Point mutations in a nanobody against a gammaproteobacterial helix-turn-helix protein

The surface covered by the binder, a 113-residue nanobody, spanned helices and adjoining loops of a helix-turn-helix protein from Gammaproteobacteria. All structures and binding effects described here were computed, and none was measured.

Target sequence: MNNRVQFIEADGRRAFAVVPIDLWDQLSALAEELDDAALYRDAKAADDGVRIPGAVAFAIAAGTHPVKAWREYRGLTQDALIERVGISKPFLSQIETGKRRFGAATLRALADALGVTADDLL

Starting nanobody sequence: EVQLVESGGGVVQPGGSLRLSCVASRITIRDNLMAWYRQTPGNQRDWLATIADGDPPQYADSVKGRFTVSRDNAKNTVYLQMNSLRPEDTALYYCRDNYRGYWGQGTLVTVSS

Predicted complex (target, then binder):
């Protein structure tokens, strides 16, 4: 029997839970992640009608480069994306870490491969 | 309709050189990400090299240092200079517009003694 969570009752109902600290840390991180994603989504929606997936919005708000955020949302490895776009893996890695700017043709090819607009990657 | 026409393939000995050309029509190569691929029988097409305005040329590890991609925007033509050719470079070589996905019909390169 897994009894990792204990409860404290008040008035015959569960009022409090006692959880192991490692489980609490995991739940708190997930809750914080959801709040950040919702906040970003609300701001983007107010900016006229294009919803950004919550996972992407959260990642970008946390500092992830938009290209990486969209690539991971699409479930693509760097190897899969570079094959579609025709760029080297070091070049994509430098883009995703913000160490290299890239031209308009590369921007368009990335946007097409990720199924987004060029503006979504800026 | 967009057309990409490759040329310059042929038979060459190991250590030799060839220059491939890709003439594009109804697209402007300057505005597009243009790439070279090659294919051997029974295998997928392998990316080799890419040229795009505003970015340095990109190369696959297998050809870096031996192949050079370049372009002539006035002729709407992309080139692949292939040096130090090896038997494993024997393949059908394709030019591609990697934004819109257009392919040429290919030009055959055979490297044999």

Residues were numbered sequentially along each chain, without an antibody numbering scheme. On the target, the site comprised the helical stretch Ile82 to Val85, the loop Gly86 to Ser88, helical Phe91, the loop Arg100 to Gly103, and a helix face bearing Ala105, Thr106, Arg108, Ala109 and Asp112.

Each mutant was made from the best design so far, called the current lead, and compared with it. The first lead was the starting nanobody, which could not be placed reliably on the target.

Mutant 1. The Q58N mutation was examined in CDR2, the nanobody's second binding loop, and predicted binding was diminished. Asparagine kept the amide of glutamine on a side chain one carbon shorter. Neither design had a dependable pose, so the loss could not be traced to a contact.

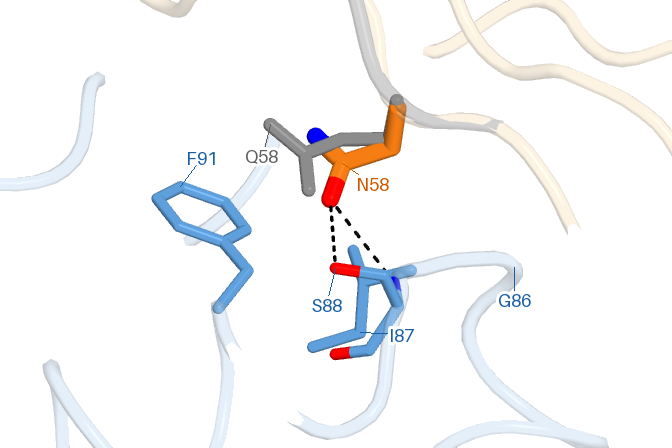
Q58N near target Gly86, Ile87, Ser88 and Phe91, with the old binder laid onto the new pose, the old side chain gray, the new one orange and target residues blue. Throughout, dashed lines are the polar contacts of just the one model drawn; the text follows the consensus of the predictions, so the two can differ.

Mutant 2. With N32H in place in CDR1, the binder was predicted to match the current lead. An imidazole ring replaced a small amide, and the nanobody's position on the target remained uncertain.

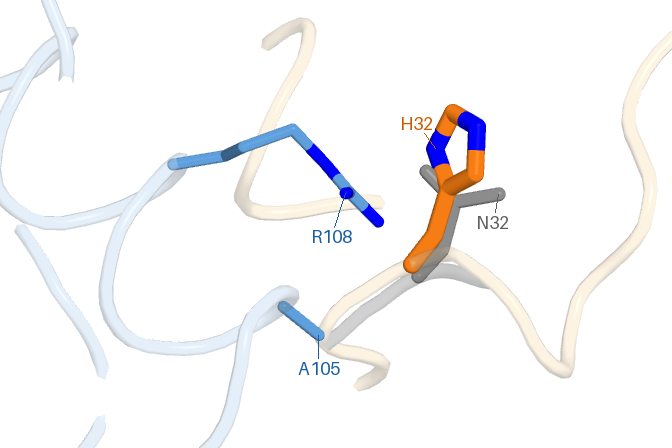
N32H beside target Ala105 and Arg108.

Mutant 3. When G54S was present in CDR2, the binder's hold on the target was expected to stay about the same. Serine added a small polar side chain, but no trustworthy contacts emerged with or without it. The starting design remained the current lead.

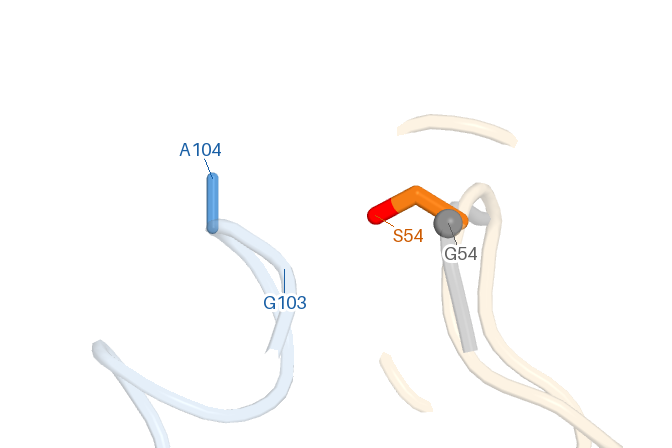
G54S near target Gly103 and Ala104, with the old binder overlaid on the new pose.

Mutant 4. N32T, in CDR1, appeared highly beneficial to predicted binding. The nanobody now adopted a well-defined pose, in which its Thr32 only grazed target Ala105 and Arg108. Such light contact did not explain so large a gain, although the beta-branched threonine may have favored a suitable loop shape. This mutant became the current lead.

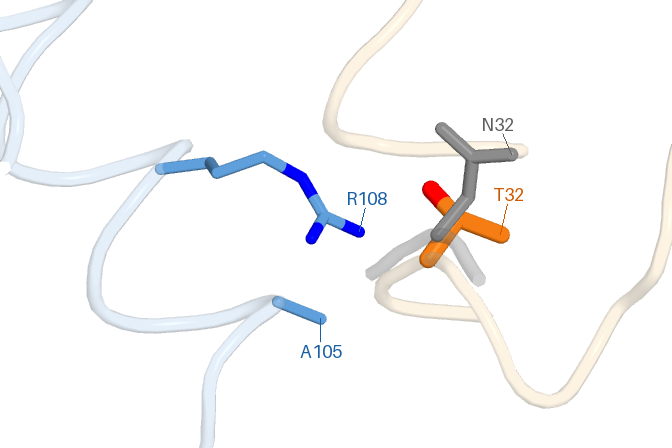
N32T beside target Ala105 and Arg108.

Mutant 5. The CDR1 mutation L33N was examined, and it reduced computed binding. Leu33 had rested against target Ala105, whereas Asn33 lay against Ala109 and hydrogen-bonded to the Val85 backbone. In the nanobody framework, Tyr37 gained a hydrogen bond to the backbone of target Glu83, and the Trp47 backbone also bonded to that residue. However, binder Asp46 came near the like charge of Glu83, and binder Tyr99 lost its packing against target Ala109. The added bonds may not have repaid the loss of leucine's nonpolar bulk.

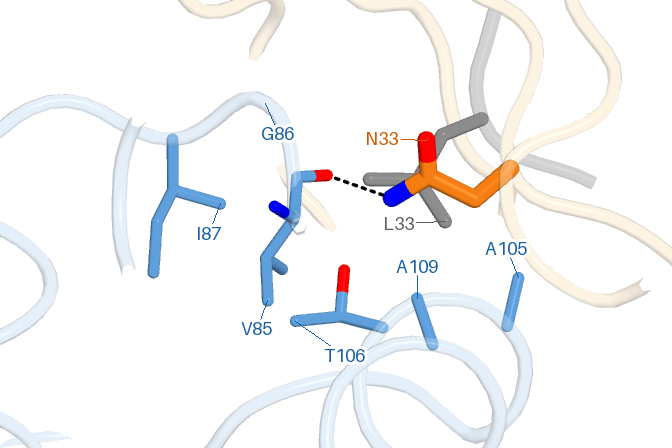
L33N among target Val85, Gly86, Ile87, Ala105, Thr106 and Ala109.

Mutant 6. With G54A in CDR2, the binder was predicted to fall far short of the current lead. Gly54 had only brushed target Phe102 and Gly103, yet adding a methyl group left the nanobody without a reliable pose. Glycine permits backbone angles that other residues disfavor, and the loop may have needed that freedom.

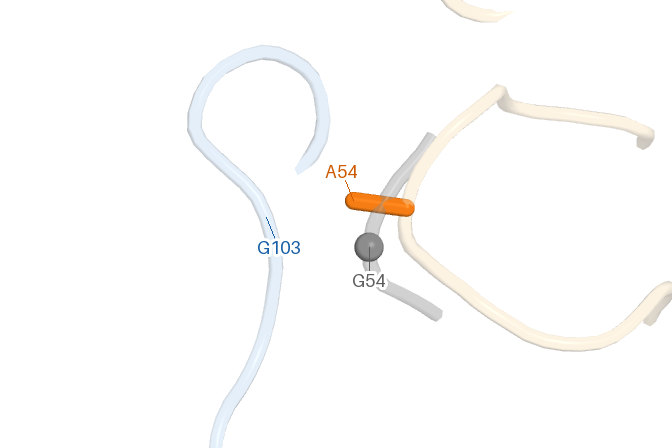
G54A next to target Gly103.

Mutant 7. When D53N was present in CDR2, the modelled hold on the target loosened. Both the aspartate and its neutral counterpart made only glancing contact with target Gly103, and binder Leu33 gained packing against target Ala109. These contacts did not account for the decline.

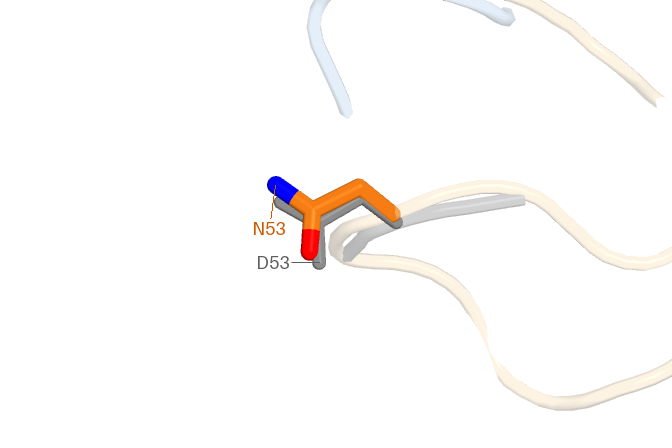
D53N, with no target residue near enough to be drawn.

Mutant 8. L33P, in CDR1, appeared detrimental to predicted binding. Proline retained the contact with target Ala105 and added Ala109, which binder Tyr99 no longer packed against. Binder Tyr37 and Trp47 again formed their hydrogen bonds with target Glu83. Proline lacks a backbone NH and restricts the chain, which may have cost more than these contacts supplied.

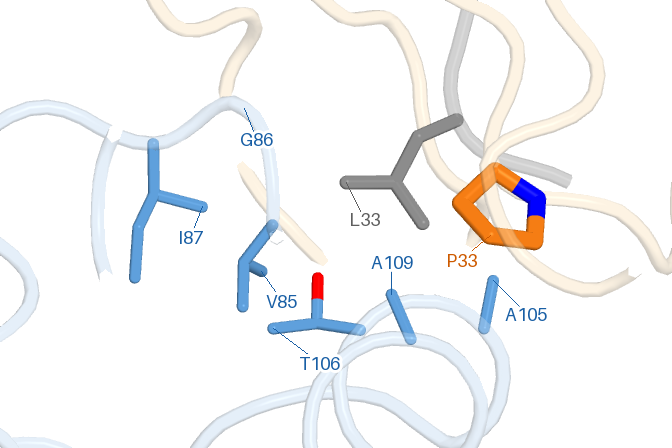
L33P among target Val85, Gly86, Ile87, Ala105, Thr106 and Ala109.

Mutant 9. D55G was examined in CDR2, and predicted binding was greatly diminished. Asp55 had lain against target Phe91 while hydrogen-bonding to Thr106 and the Gly103 backbone. Glycine removed the side chain, and the pose became uncertain. This suggested that the aspartate anchored CDR2 where the target's loop met the following helix.

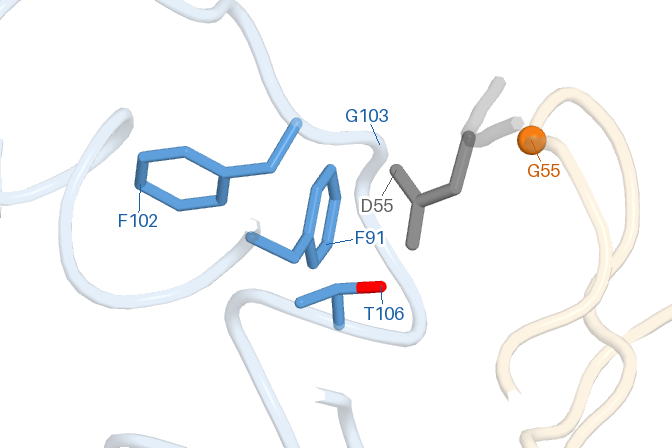
D55G with target Phe91, Phe102, Gly103 and Thr106.

Mutant 10. With P56T in place in CDR2, the binder was computed to bind about as well as the current lead. Pro56 had packed against target Phe91 and Arg100, whereas Thr56 formed a hydrogen bond to Arg100. The polar contact apparently made up for the lost packing, but the mutation was not kept.

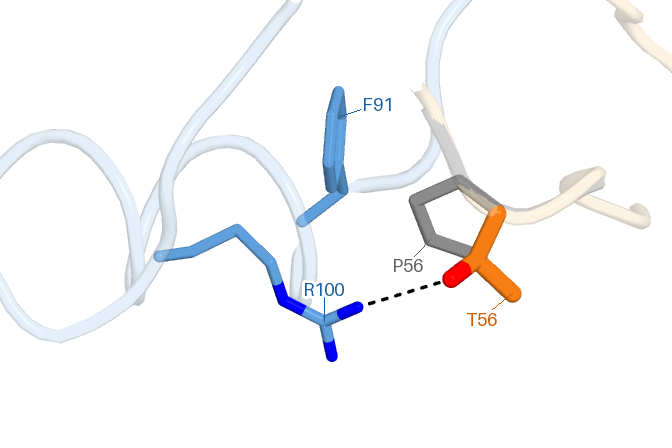
P56T beside target Phe91 and Arg100.

Mutant 11. Once G54P was introduced into CDR2, the binder's grip was expected to weaken. Proline sat more fully against target Gly103 than glycine had, and binder Trp47 gained a hydrogen bond to the backbone of target Gly86. A decline despite added contact was consistent with a need for glycine's backbone freedom.

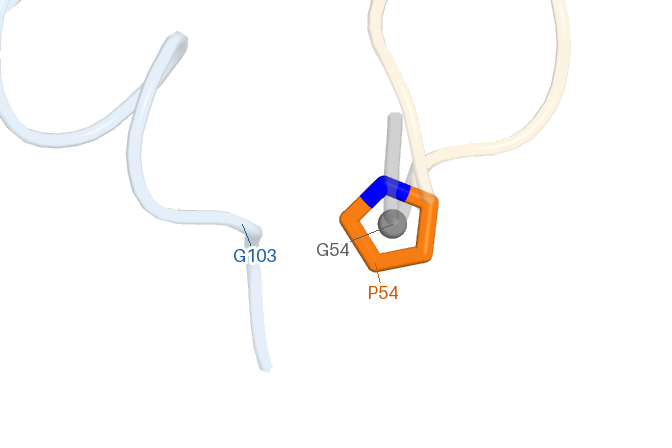
G54P next to target Gly103.

Mutant 12. L33T, in CDR1, appeared severely detrimental to modelled binding. Leucine had contacted target Ala105, but with threonine the nanobody could no longer be placed with confidence. Asparagine, proline and threonine had all fallen short, suggesting that this position favored a longer nonpolar side chain against the alanines of the target helix.

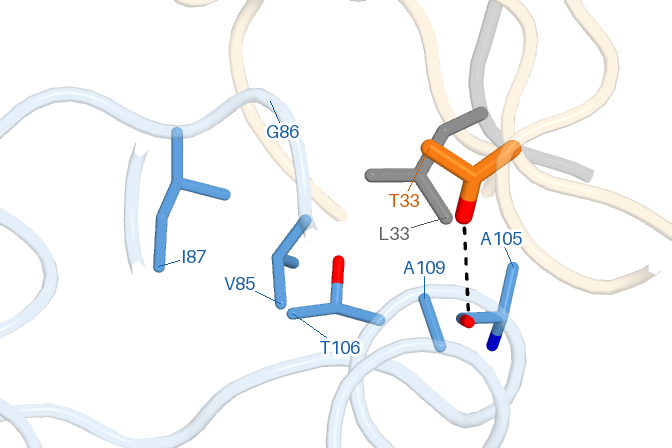
L33T among target Val85, Gly86, Ile87, Ala105, Thr106 and Ala109.

Mutant 13. The CDR2 mutation D55T was examined, and it sharply lowered predicted binding. The aspartate's contacts with target Phe91, Gly103 and Thr106 gave way to an ill-defined pose. Threonine can form hydrogen bonds, but its neutral, branched side chain probably could not reproduce those of a carboxylate.

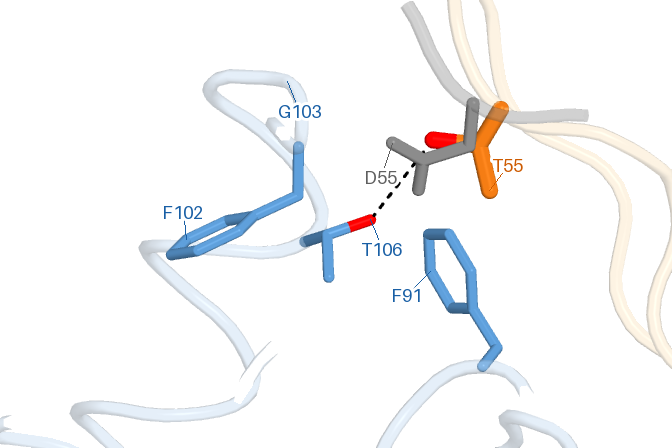
D55T with target Phe91, Phe102, Gly103 and Thr106.

Mutant 14. With G54Y in CDR2, the binder was predicted to underperform the current lead. Glycine had skimmed target Phe102 and Gly103, and the much larger tyrosine skimmed only Gly103. Binder Leu33 gained packing against target Thr106 and Ala109, binder Tyr37 bonded to the target's Glu83 backbone, and binder Tyr99 lost its packing against Ala109. Since alanine had fared worse than tyrosine, the loss of glycine seemed a likelier cause than bulk.

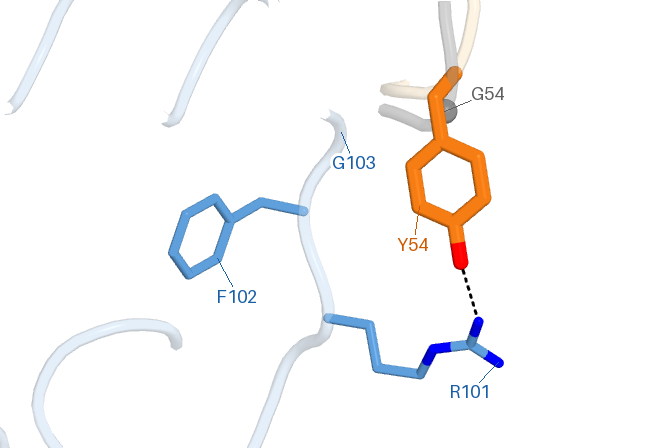
G54Y near target Arg101, Phe102 and Gly103.

Mutant 15. When T50S was present in CDR2, the predicted hold on the target tightened. Serine kept threonine's hydrogen bond to the backbone of target Gly86 and also settled against that residue, so removing the methyl group may have allowed a closer fit. Binder Leu33 moved from target Ala105 to Ala109, binder Tyr99 gave up its packing there, and binder Tyr37 and Trp47 bonded to target Glu83. Similar shifts had accompanied poorer mutants and could not alone explain the gain. T50S joined N32T in the current lead.

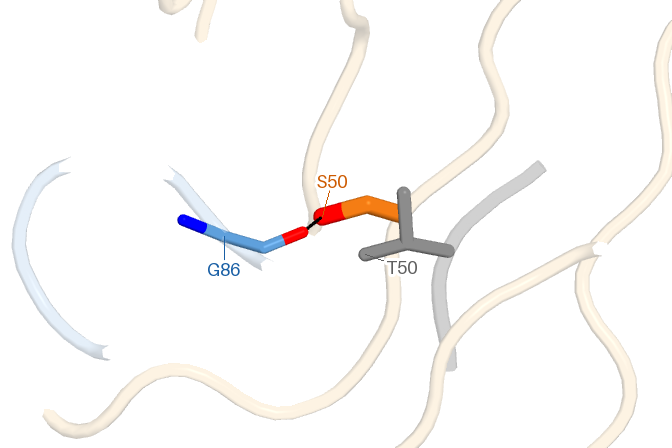
T50S next to target Gly86.

Mutant 16. Q58V, in CDR2, appeared very harmful to computed binding. In the current lead, Gln58 lay against target Ile87 and Phe91 and hydrogen-bonded to both the backbone and the side chain of Ser88. With valine, no dependable pose was found, plausibly because it lacked both the reach and the amide of glutamine.

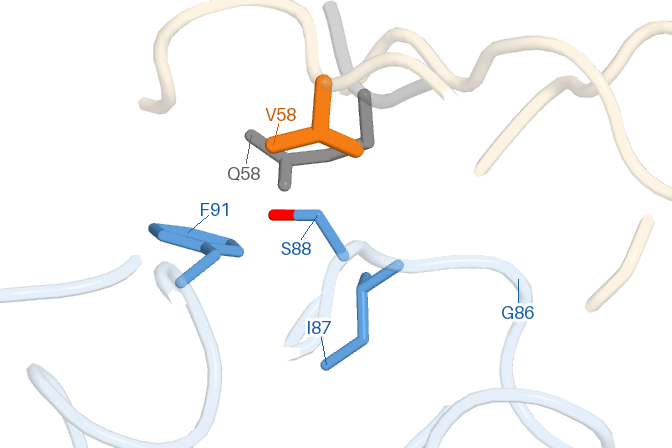
Q58V with target Gly86, Ile87, Ser88 and Phe91.

Mutant 17. P56V was examined in CDR2, and predicted binding fell steeply. Pro56 had leaned on target Phe91, whereas Val56 made no persistent contact with the target. Valine resembles the threonine tolerated in the previous lead but has no hydroxyl, so it may have lost proline's packing without gaining a hydrogen bond in return.

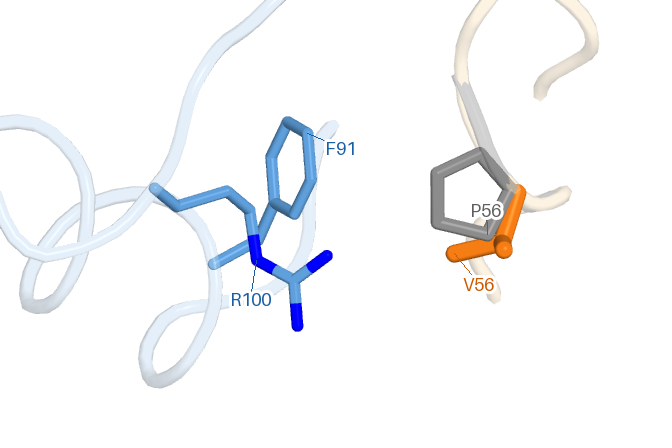
P56V beside target Phe91 and Arg100.

Mutant 18. With Y99G in place in CDR3, the binder was predicted to outbind the current lead. Tyr99 had pressed against target Arg108, while Gly99 made only faint contact with Arg108, Ala109 and Asp112. Reduced contact did not itself explain the improvement, but removing the ring may have eased crowding against the helix or let CDR3 relax. The mutation was carried forward.

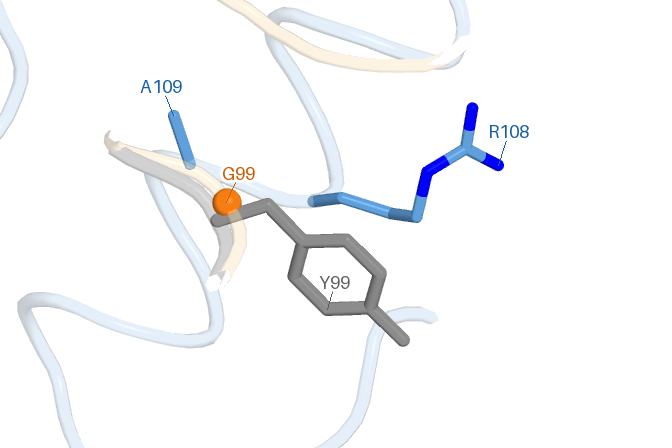
Y99G near target Arg108 and Ala109, with the old binder overlaid on the new pose.

Mutant 19. When Q58I was present in CDR2, the binder's hold was expected to loosen greatly. Glutamine had packed against target Ile87 and Phe91 and bonded to Ser88, whereas isoleucine left the pose unresolved. Together with the asparagine and valine mutants, this suggested that the position needed both length and a polar tip. The current lead was retained.

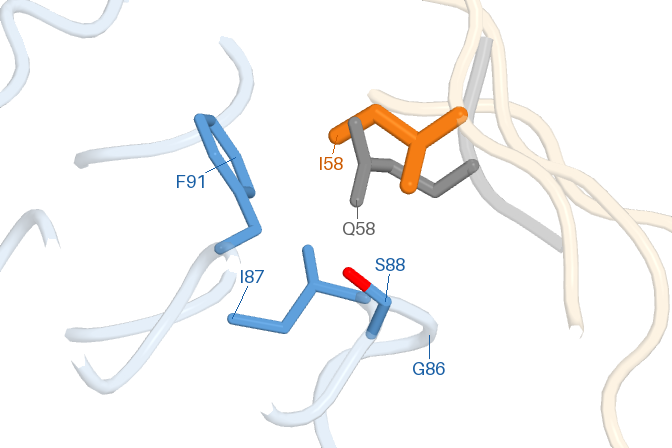
Q58I with target Gly86, Ile87, Ser88 and Phe91.

The best design overall was mutant 18, which carried N32T, T50S and Y99G. It was predicted to bind far better than the starting nanobody, and its interface was modelled with confidence.

Final nanobody sequence: EVQLVESGGGVVQPGGSLRLSCVASRITIRDTLMAWYRQTPGNQRDWLASIADGDPPQYADSVKGRFTVSRDNAKNTVYLQMNSLRPEDTALYYCRDNGRGYWGQGTLVTVSS

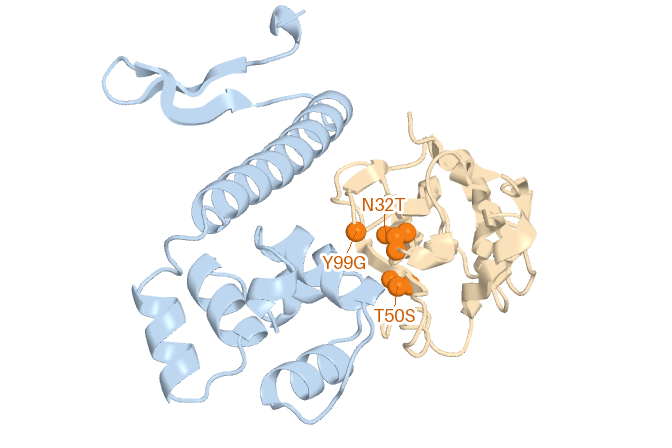
The whole final complex, with the target pale blue, the binder pale orange and the side chains that differ from the start as orange spheres.

Taken together, the predictions favored a binder that hydrogen-bonded to the target's exposed backbone while packing around target Ile87 and Phe91. CDR2 carried much of this interface. It favored a long amide, Gln58, at target Ser88; a carboxylate, Asp55, at target Gly103 and Thr106, with packing against Phe91 and Phe102; and a small hydroxyl side chain, Ser50, at target Gly86. Binder Pro56 lay against target Phe91, and threonine was a tolerated alternative. Unmutated binder positions completed the interface: Trp47 covered target Glu83 and Gly86 to Ser88, Tyr37 and Asn98 bonded to the backbones of target Glu83 and Val85 respectively, and the Asp31 backbone bonded to target Arg108. Binder Asp46 remained near the like-charged target Glu83, a possible repulsion that was not tested.

Facing the target helix that bore Arg108 and Ala109, the predictions favored threonine at binder position 32, nonpolar leucine at 33 and glycine over tyrosine at 99. They disfavored shortening the binder's Leu33, neutralizing Asp53, replacing Gly54 once a pose was established, removing the Asp55 carboxylate, and placing branched nonpolar side chains at 56 or 58. Added contacts alone were a poor guide, since several mutants gained them and were still predicted to bind less well.